The binder covered a broad surface of a bacterial GHMP kinase C-terminal domain-containing protein, taking in exposed strand edges, neighbouring loops and a largely hydrophobic pocket between helices. All structures and changes in binding described here were computed, not measured.

Target sequence: MDQFAVMQGKKDHVIMLDCRSLEFRYFPLKMREYVLVLVNTGVKHSLASSEYNKRRQECDMGVSILKKYDDSINSLRDVSLNFIEAHKDEIPDVVYKRCTYVIEENIRLQNACEQLLNGDVYAFGQFMYGSHEGLRDKYEVSCPELDQLVEIAKSVEGVLGARMMGGGFGGCTINLIKKRQVELFKEFIKQKYTTPDGKEPQIYEVVIEDGTKQIA

Starting binder, 66 residues: DVVNEFPVDPDSFLLLIAIRVKVDGEPVRFQAPLFSPLVGRRRVRVRIDEDGNLVATVTDDDDDDD

Computed backbone of the complex, before any changes:
């Protein structure tokens, strides 16, 4: 039986979705001084689904192992960092790394939302960098092009955060930038990054949809 | 409108933004996950409907209902 949620986009807000309950909540991300910018690596997503099946299997193995020690565990959402660390020696190294990323990302997401409630967009941006580092180093779903674009973004004054967007193995980065620095950011990207086929990368400024206003 | 699909454990959280960009002169709407644990035996499919709302559905990986 399919379950679904309908969520209206809201100006200057992001949406936290609980995938278990399909309940959702808005969190403020005031975009008065900031903009989101996408940078296309020019790399296609060609093997992403097969690689995510492997990550799925590795995470399932971690849950299965941990469930032997706590029968209430049914998913990595039920596992604390302290608990998985206590059982590190019973878990294959790769499985431990994958599972730790998942647990950390759930925590990171909640901490980022708390910082949005505090109006701390800088801290939110730092959590975006942390998410990318986890995707790169622990989940291993990034690629050199995505990592290069994130490193360029870090070098630009006024970029608060950057990470790969979507499933990785190519595609785009999403970058949170002070509006006054957007043209400098675009210049740095074009100067320092070339797509695999030798072209300038496509760069898109984005607008957060407001579902209460219909788009004609 | 464009639908992004990604595998997500139904026991996970997502942080999403509904966005609009121009691609080749055409406005395209889609959602962008800002944080997601990217784990899934089942999928949460997030799309934008005709009214501009984000619609999330939970489906099995072998369920083909798009």

At the start, the binder's second strand paired its backbone with target Ile15, Leu17, Val207 and Glu209, while its third strand carried Leu34 and Phe35 toward the helices. Each step was compared with the reference, the best design up to that point.

In step 1, predicted binding under A18S was preserved. Binder Ala18 had hydrogen-bonded through its backbone to target Glu209 and also packed against it. Serine lost the packing but kept the bond, suggesting that the backbone mattered more here. The starting design remained the reference.

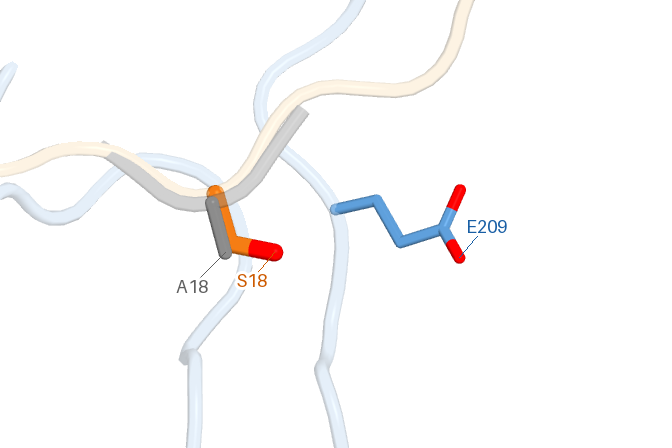
A18S beside target Glu209, with the old side chain gray, the new one orange and target residues blue. Dashes in these pictures mark polar contacts in a single prediction; the text counts only contacts that most of the models share.

When V39M/D65R was made in step 2, binding was predicted to be comparable. Binder loop residue Val39 had touched target Cys59, Val102 and Tyr139, whereas the longer methionine kept only Cys59, at no apparent cost. Binder position 65 had no lasting contact with either charge. Neither replacement was kept.

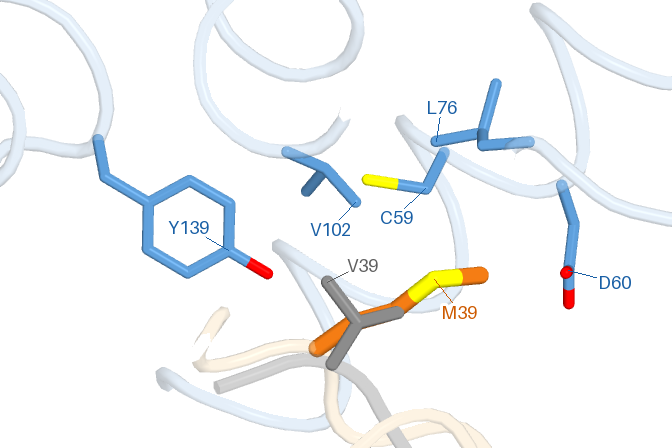
V39M with target Cys59, Asp60, Leu76, Val102 and Tyr139.

With D9E in step 3, modelled binding stayed put. Binder loop residue Asp9 had only grazed target Cys19, and glutamate grazed Ser75 instead. Lengthening an acid at the fringe of the interface seemed to offer little, and the reference stood.

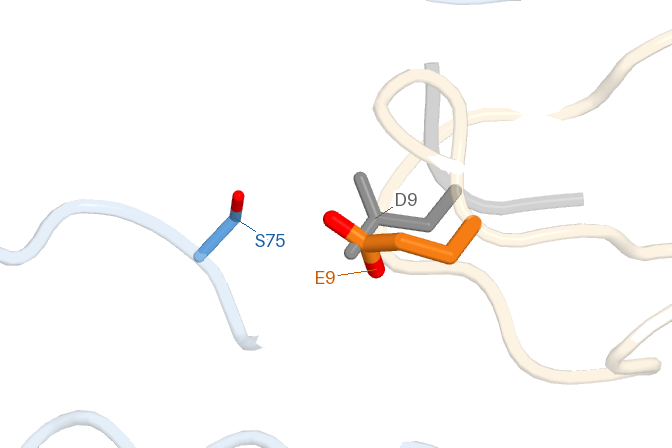
D9E near target Ser75.

Predicted binding under F35Y, step 4, was about the same, though the variant could not be placed reliably on the target. Binder Phe35 had filled the helical pocket, against target Leu109, Ala112, Phe124, Phe127 and Met128 among others. Tyrosine retains the aromatic ring, but whether the pocket accommodated its hydroxyl stayed uncertain. Phenylalanine was retained.

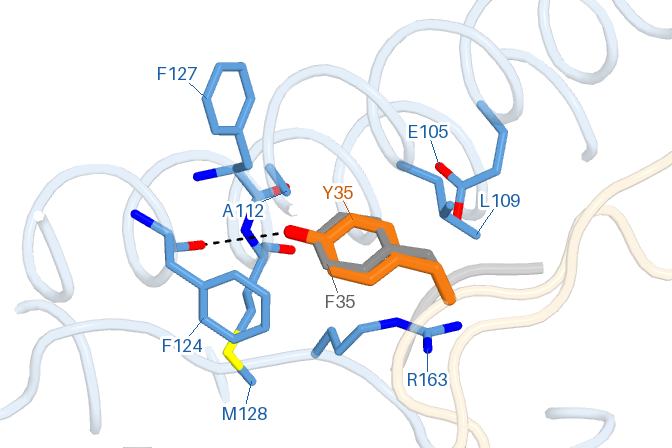
F35Y among target Glu105, Leu109, Ala112, Phe124, Phe127, Met128 and Arg163.

Step 5 made N53R, and binding was expected to be comparable. Asn53, on the binder's fifth strand, had rested on target Val6. Arginine reached Gln8 as well but formed no salt bridge, and it was not adopted at this step.

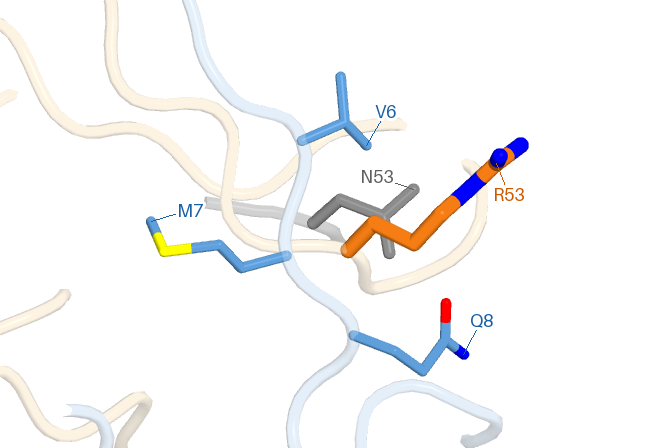
N53R beside target Val6, Met7 and Gln8.

With L38P/R41G in step 6, predicted binding went up. Binder loop residue Leu38 had packed against target Tyr52 and made a backbone hydrogen bond to Tyr139. Proline gave up that bond but nestled among Tyr52, Tyr101, Leu135 and Tyr139. Binder Arg41 had brushed target Arg56 and Asp60, and glycine brushed only Arg56. Proline stacks well on aromatic rings and stiffens a loop, while glycine may have eased the turn or removed a repulsion from Arg56. Their shares could not be separated, and both entered the new reference.

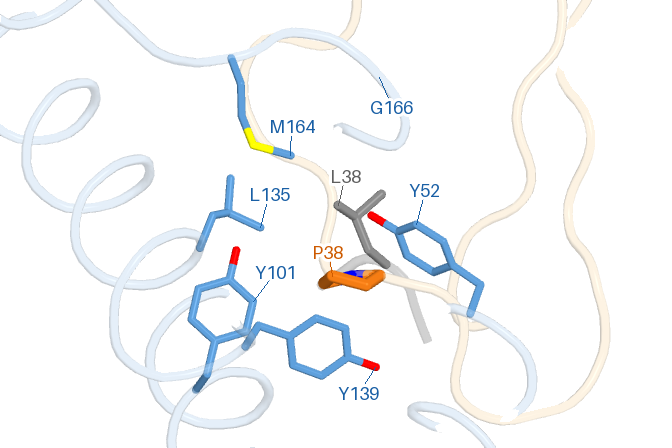
L38P with target Tyr52, Tyr101, Leu135, Tyr139, Met164 and Gly166.

In step 7, computed binding under L14I/L34M was preserved. At binder position 14, isoleucine matched leucine's backbone bond to target Leu17 and its packing on Leu17 and Cys19. At position 34, methionine kept leucine's contacts with target Phe124, Ile174 and Arg163 and added Met128. These hydrophobic exchanges appeared tolerated, but neither was carried forward.

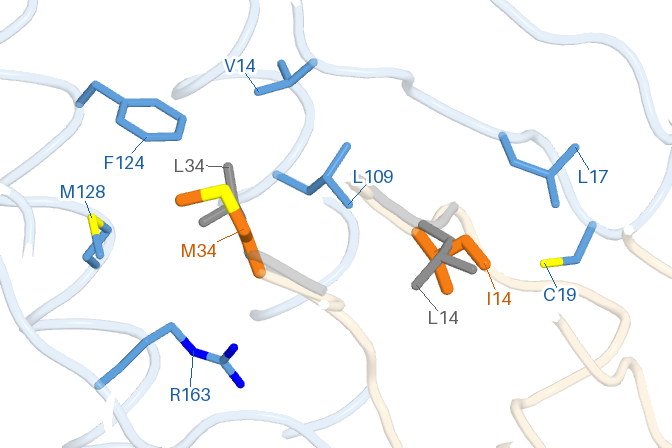
L34M and L14I with target Val14, Leu17, Cys19, Leu109, Phe124, Met128 and Arg163.

When N53R was made on the updated reference in step 8, binding was again predicted to be comparable. As before, arginine added target Gln8 to the asparagine's contact with Val6, and the reference was unchanged.

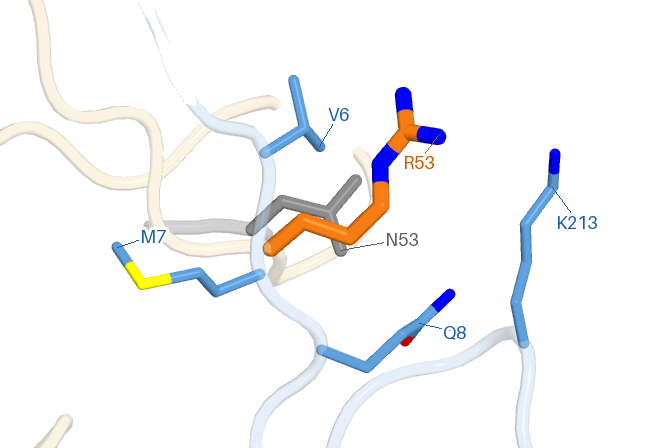
N53R with target Val6, Met7, Gln8 and Lys213.

With V8I/F13N in step 9, modelled binding went down, and no dependable pose emerged. Binder Val8 had only skimmed target Cys19, but Phe13, on the second strand, had lain against target Met16, Asp18, Arg77, Leu109 and Gln110. A small, polar asparagine would cover that patch poorly, a plausible cause, although the isoleucine could not be excluded. Both were dropped.

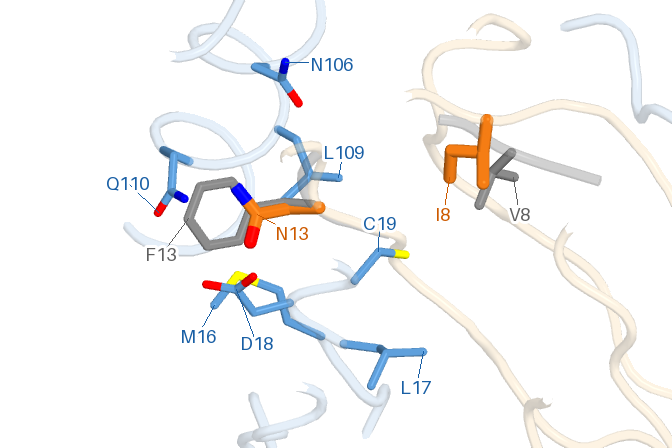
F13N and V8I with target Met16, Leu17, Asp18, Cys19, Asn106, Leu109 and Gln110.

Predicted binding under V8A/N53F, step 10, held level. Alanine at binder position 8 lost the faint touch on target Cys19, and phenylalanine at 53 met target Val6 and Gln8, just as arginine had. Position 53 thus seemed indifferent to quite different chemistries. The reference stayed.

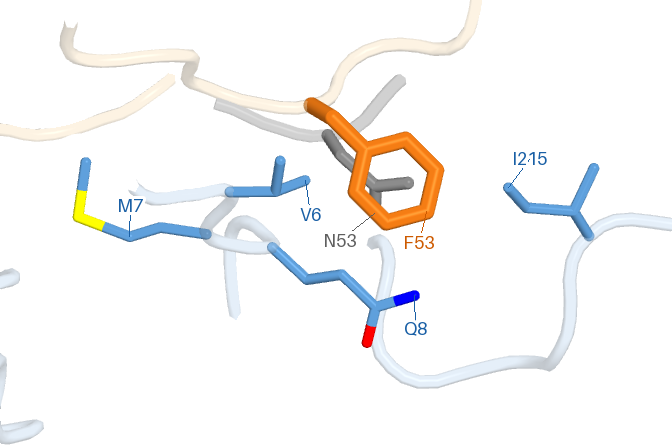
N53F with target Val6, Met7, Gln8 and Ile215.

Step 11 made V23K, and binding was expected to be similar. Valine and lysine both leaned on target Tyr204 from the binder's second strand, lysine presumably using the hydrocarbon part of its side chain. The replacement was not kept.

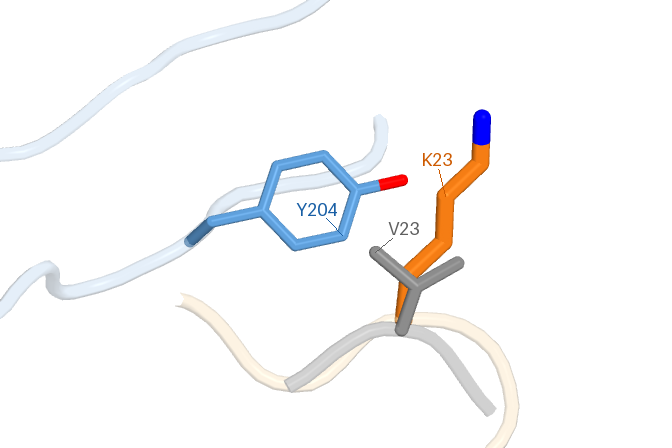
V23K beside target Tyr204.

With R29K/F35D in step 12, predicted binding fell, and the variant's placement was uncertain. Binder Arg29 had packed on target Ile215, and lysine conserved its charge. Aspartate, however, put a short, charged side chain where Phe35 had filled the hydrophobic pocket. Since tyrosine had scarcely changed the prediction, losing the ring and burying a charge was a likely explanation, though untested alone. Neither replacement was kept.

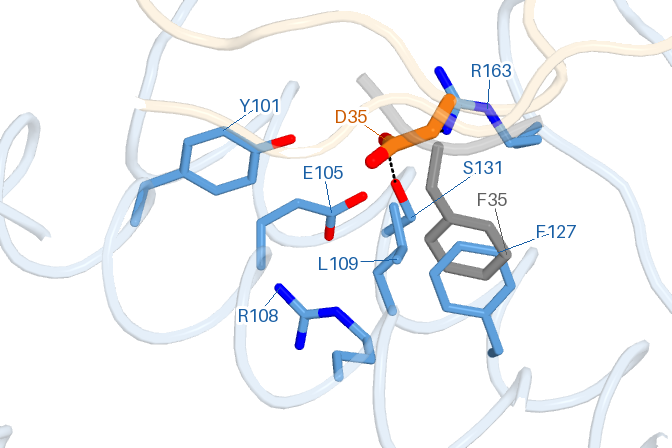
F35D with target Tyr101, Glu105, Arg108, Leu109, Phe127, Ser131 and Arg163.

In step 13, modelled binding under R20K was preserved. Lysine kept binder Arg20's backbone bond to target Val207 but lost its packing and salt bridge with Glu209. That ion pair therefore appeared dispensable, although arginine stayed in the reference.

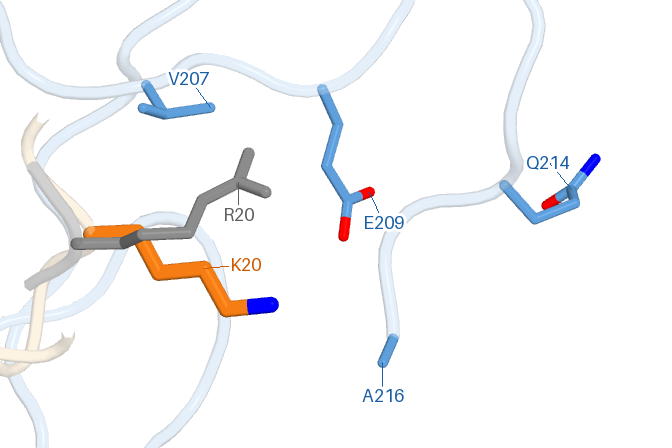
R20K with target Val207, Glu209, Gln214 and Ala216.

When D11I/V39A was made in step 14, binding was predicted to be poorer, with no trustworthy pose. Binder loop residue Asp11 had formed a salt bridge with target Arg20, touched Ser75 and made a backbone hydrogen bond with Arg77. Binder Val39 by then only grazed target Arg56 and Tyr139. Isoleucine would suit the basic patch around Asp11 badly, but the loss could not be assigned to it alone. Both were discarded.

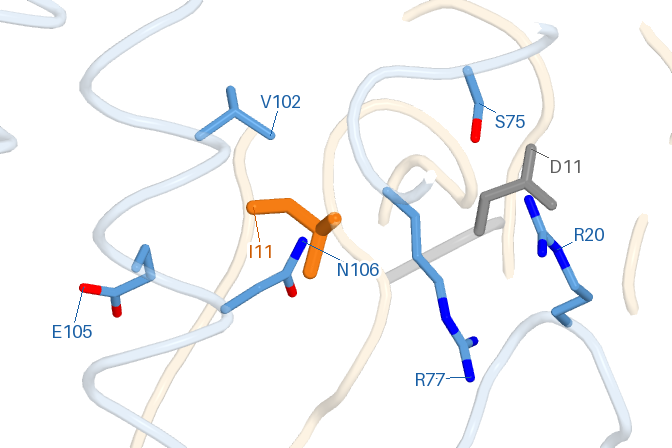
D11I, with the variant laid onto the earlier design's pose, and target Arg20, Ser75, Arg77, Val102, Glu105 and Asn106.

With L16K in step 15, computed binding went down, and the complex could not be modelled with confidence. Binder Leu16's only steady contact in the reference had been a backbone bond to target Ile15, which did not explain the loss. A charge near the hydrophobic target Met7 and Ile15 may have disturbed the strand pairing. Leucine stayed.

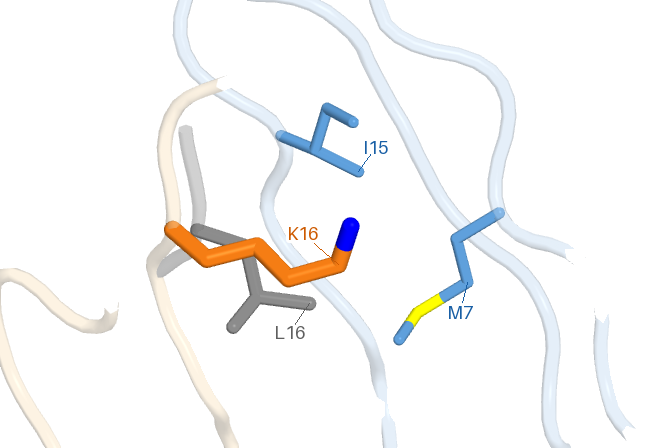
L16K near target Met7 and Ile15.

Predicted binding under Q31F/N53R, step 16, was improved. Gln31, on the binder's third strand, had made no steady contact, whereas phenylalanine packed against target Ile15. Arg53 left target Val6 and merely brushed Gln8. Because N53R alone had made no difference on the same reference, the gain probably came from the new ring covering a hydrophobic side chain, though the two may have cooperated. Both were carried into the new reference.

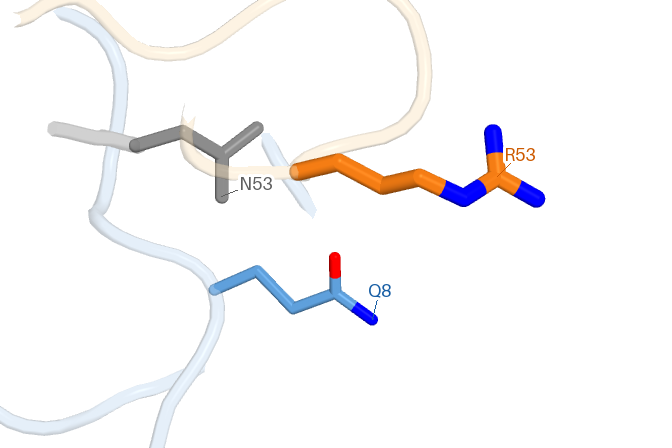
N53R near target Gln8, with the old binder laid onto the new pose.

When A18T/L34E was made in step 17, binding was predicted to be far poorer. Threonine kept binder position 18's backbone bond to target Glu209. Binder Leu34 had packed on target Val14 and Phe124 and made a backbone bond to Arg163. Glutamate lost these, instead touching Ile174 and forming a salt bridge with Arg163. Serine at 18 and methionine at 34 had been tolerated, so burying an acid plausibly cost more than the ion pair repaid, although threonine's part was not isolated. The reference stood.

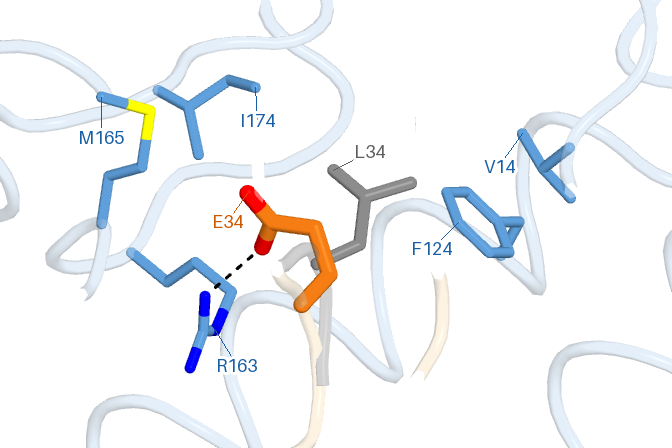
L34E with target Val14, Phe124, Arg163, Met165 and Ile174.

With L14A in step 18, predicted binding went up by a large margin. Alanine kept binder position 14's backbone bond to target Leu17 while giving up leucine's packing on it. Elsewhere, binder Leu16 gained contact with target Met7, Phe31 with Gln8, and Arg42 with the backbone of Cys19, while a few other contacts lapsed. As the equally bulky isoleucine had brought no gain in step 7, the smaller side chain may have relieved crowding and let the binder settle. This variant became the reference.

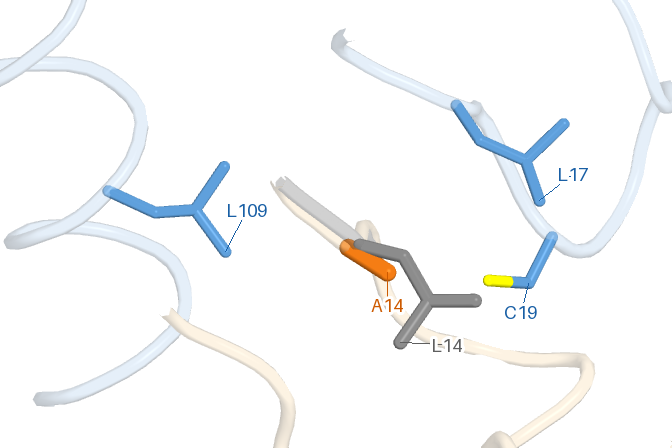
L14A with target Leu17, Cys19 and Leu109.

The best design overall combined L14A, Q31F, L38P, R41G and N53R. It was predicted to bind far better than the start, with a confidently modelled interface.

Final binder: DVVNEFPVDPDSFALLIAIRVKVDGEPVRFFAPLFSPPVGGRRVRVRIDEDGRLVATVTDDDDDDD

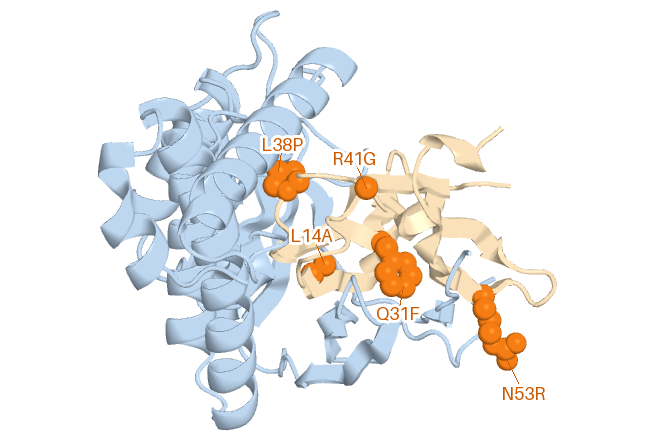
The whole final complex, with the target pale blue, the binder pale orange and side chains that differ from the start as orange spheres.

The predictions favored a binder whose second strand paired with target Ile15, Leu17, Val207 and Glu209, with a small side chain at position 14 and leucine rather than lysine at 16. Around that pairing they favored hydrophobic anchors: an aromatic ring at binder 35 in the helical pocket, leucine or methionine beside it at 34, Phe13 against target Leu109, and Phe31 over target Ile15. In the binder's loops, they favored an acid at 11 facing target Arg20, and Pro38 among the target's tyrosines together with Gly41. Several of these preferences rested on paired replacements and remained inferences.

Binder positions 9, 20, 23 and 53 accepted the alternatives tried with little predicted effect. The changes to avoid appeared to be acids at 34 or 35, even with a salt bridge on offer, a positive charge at 16, loss of the ring at 13 or the acid at 11, and extra bulk at 14.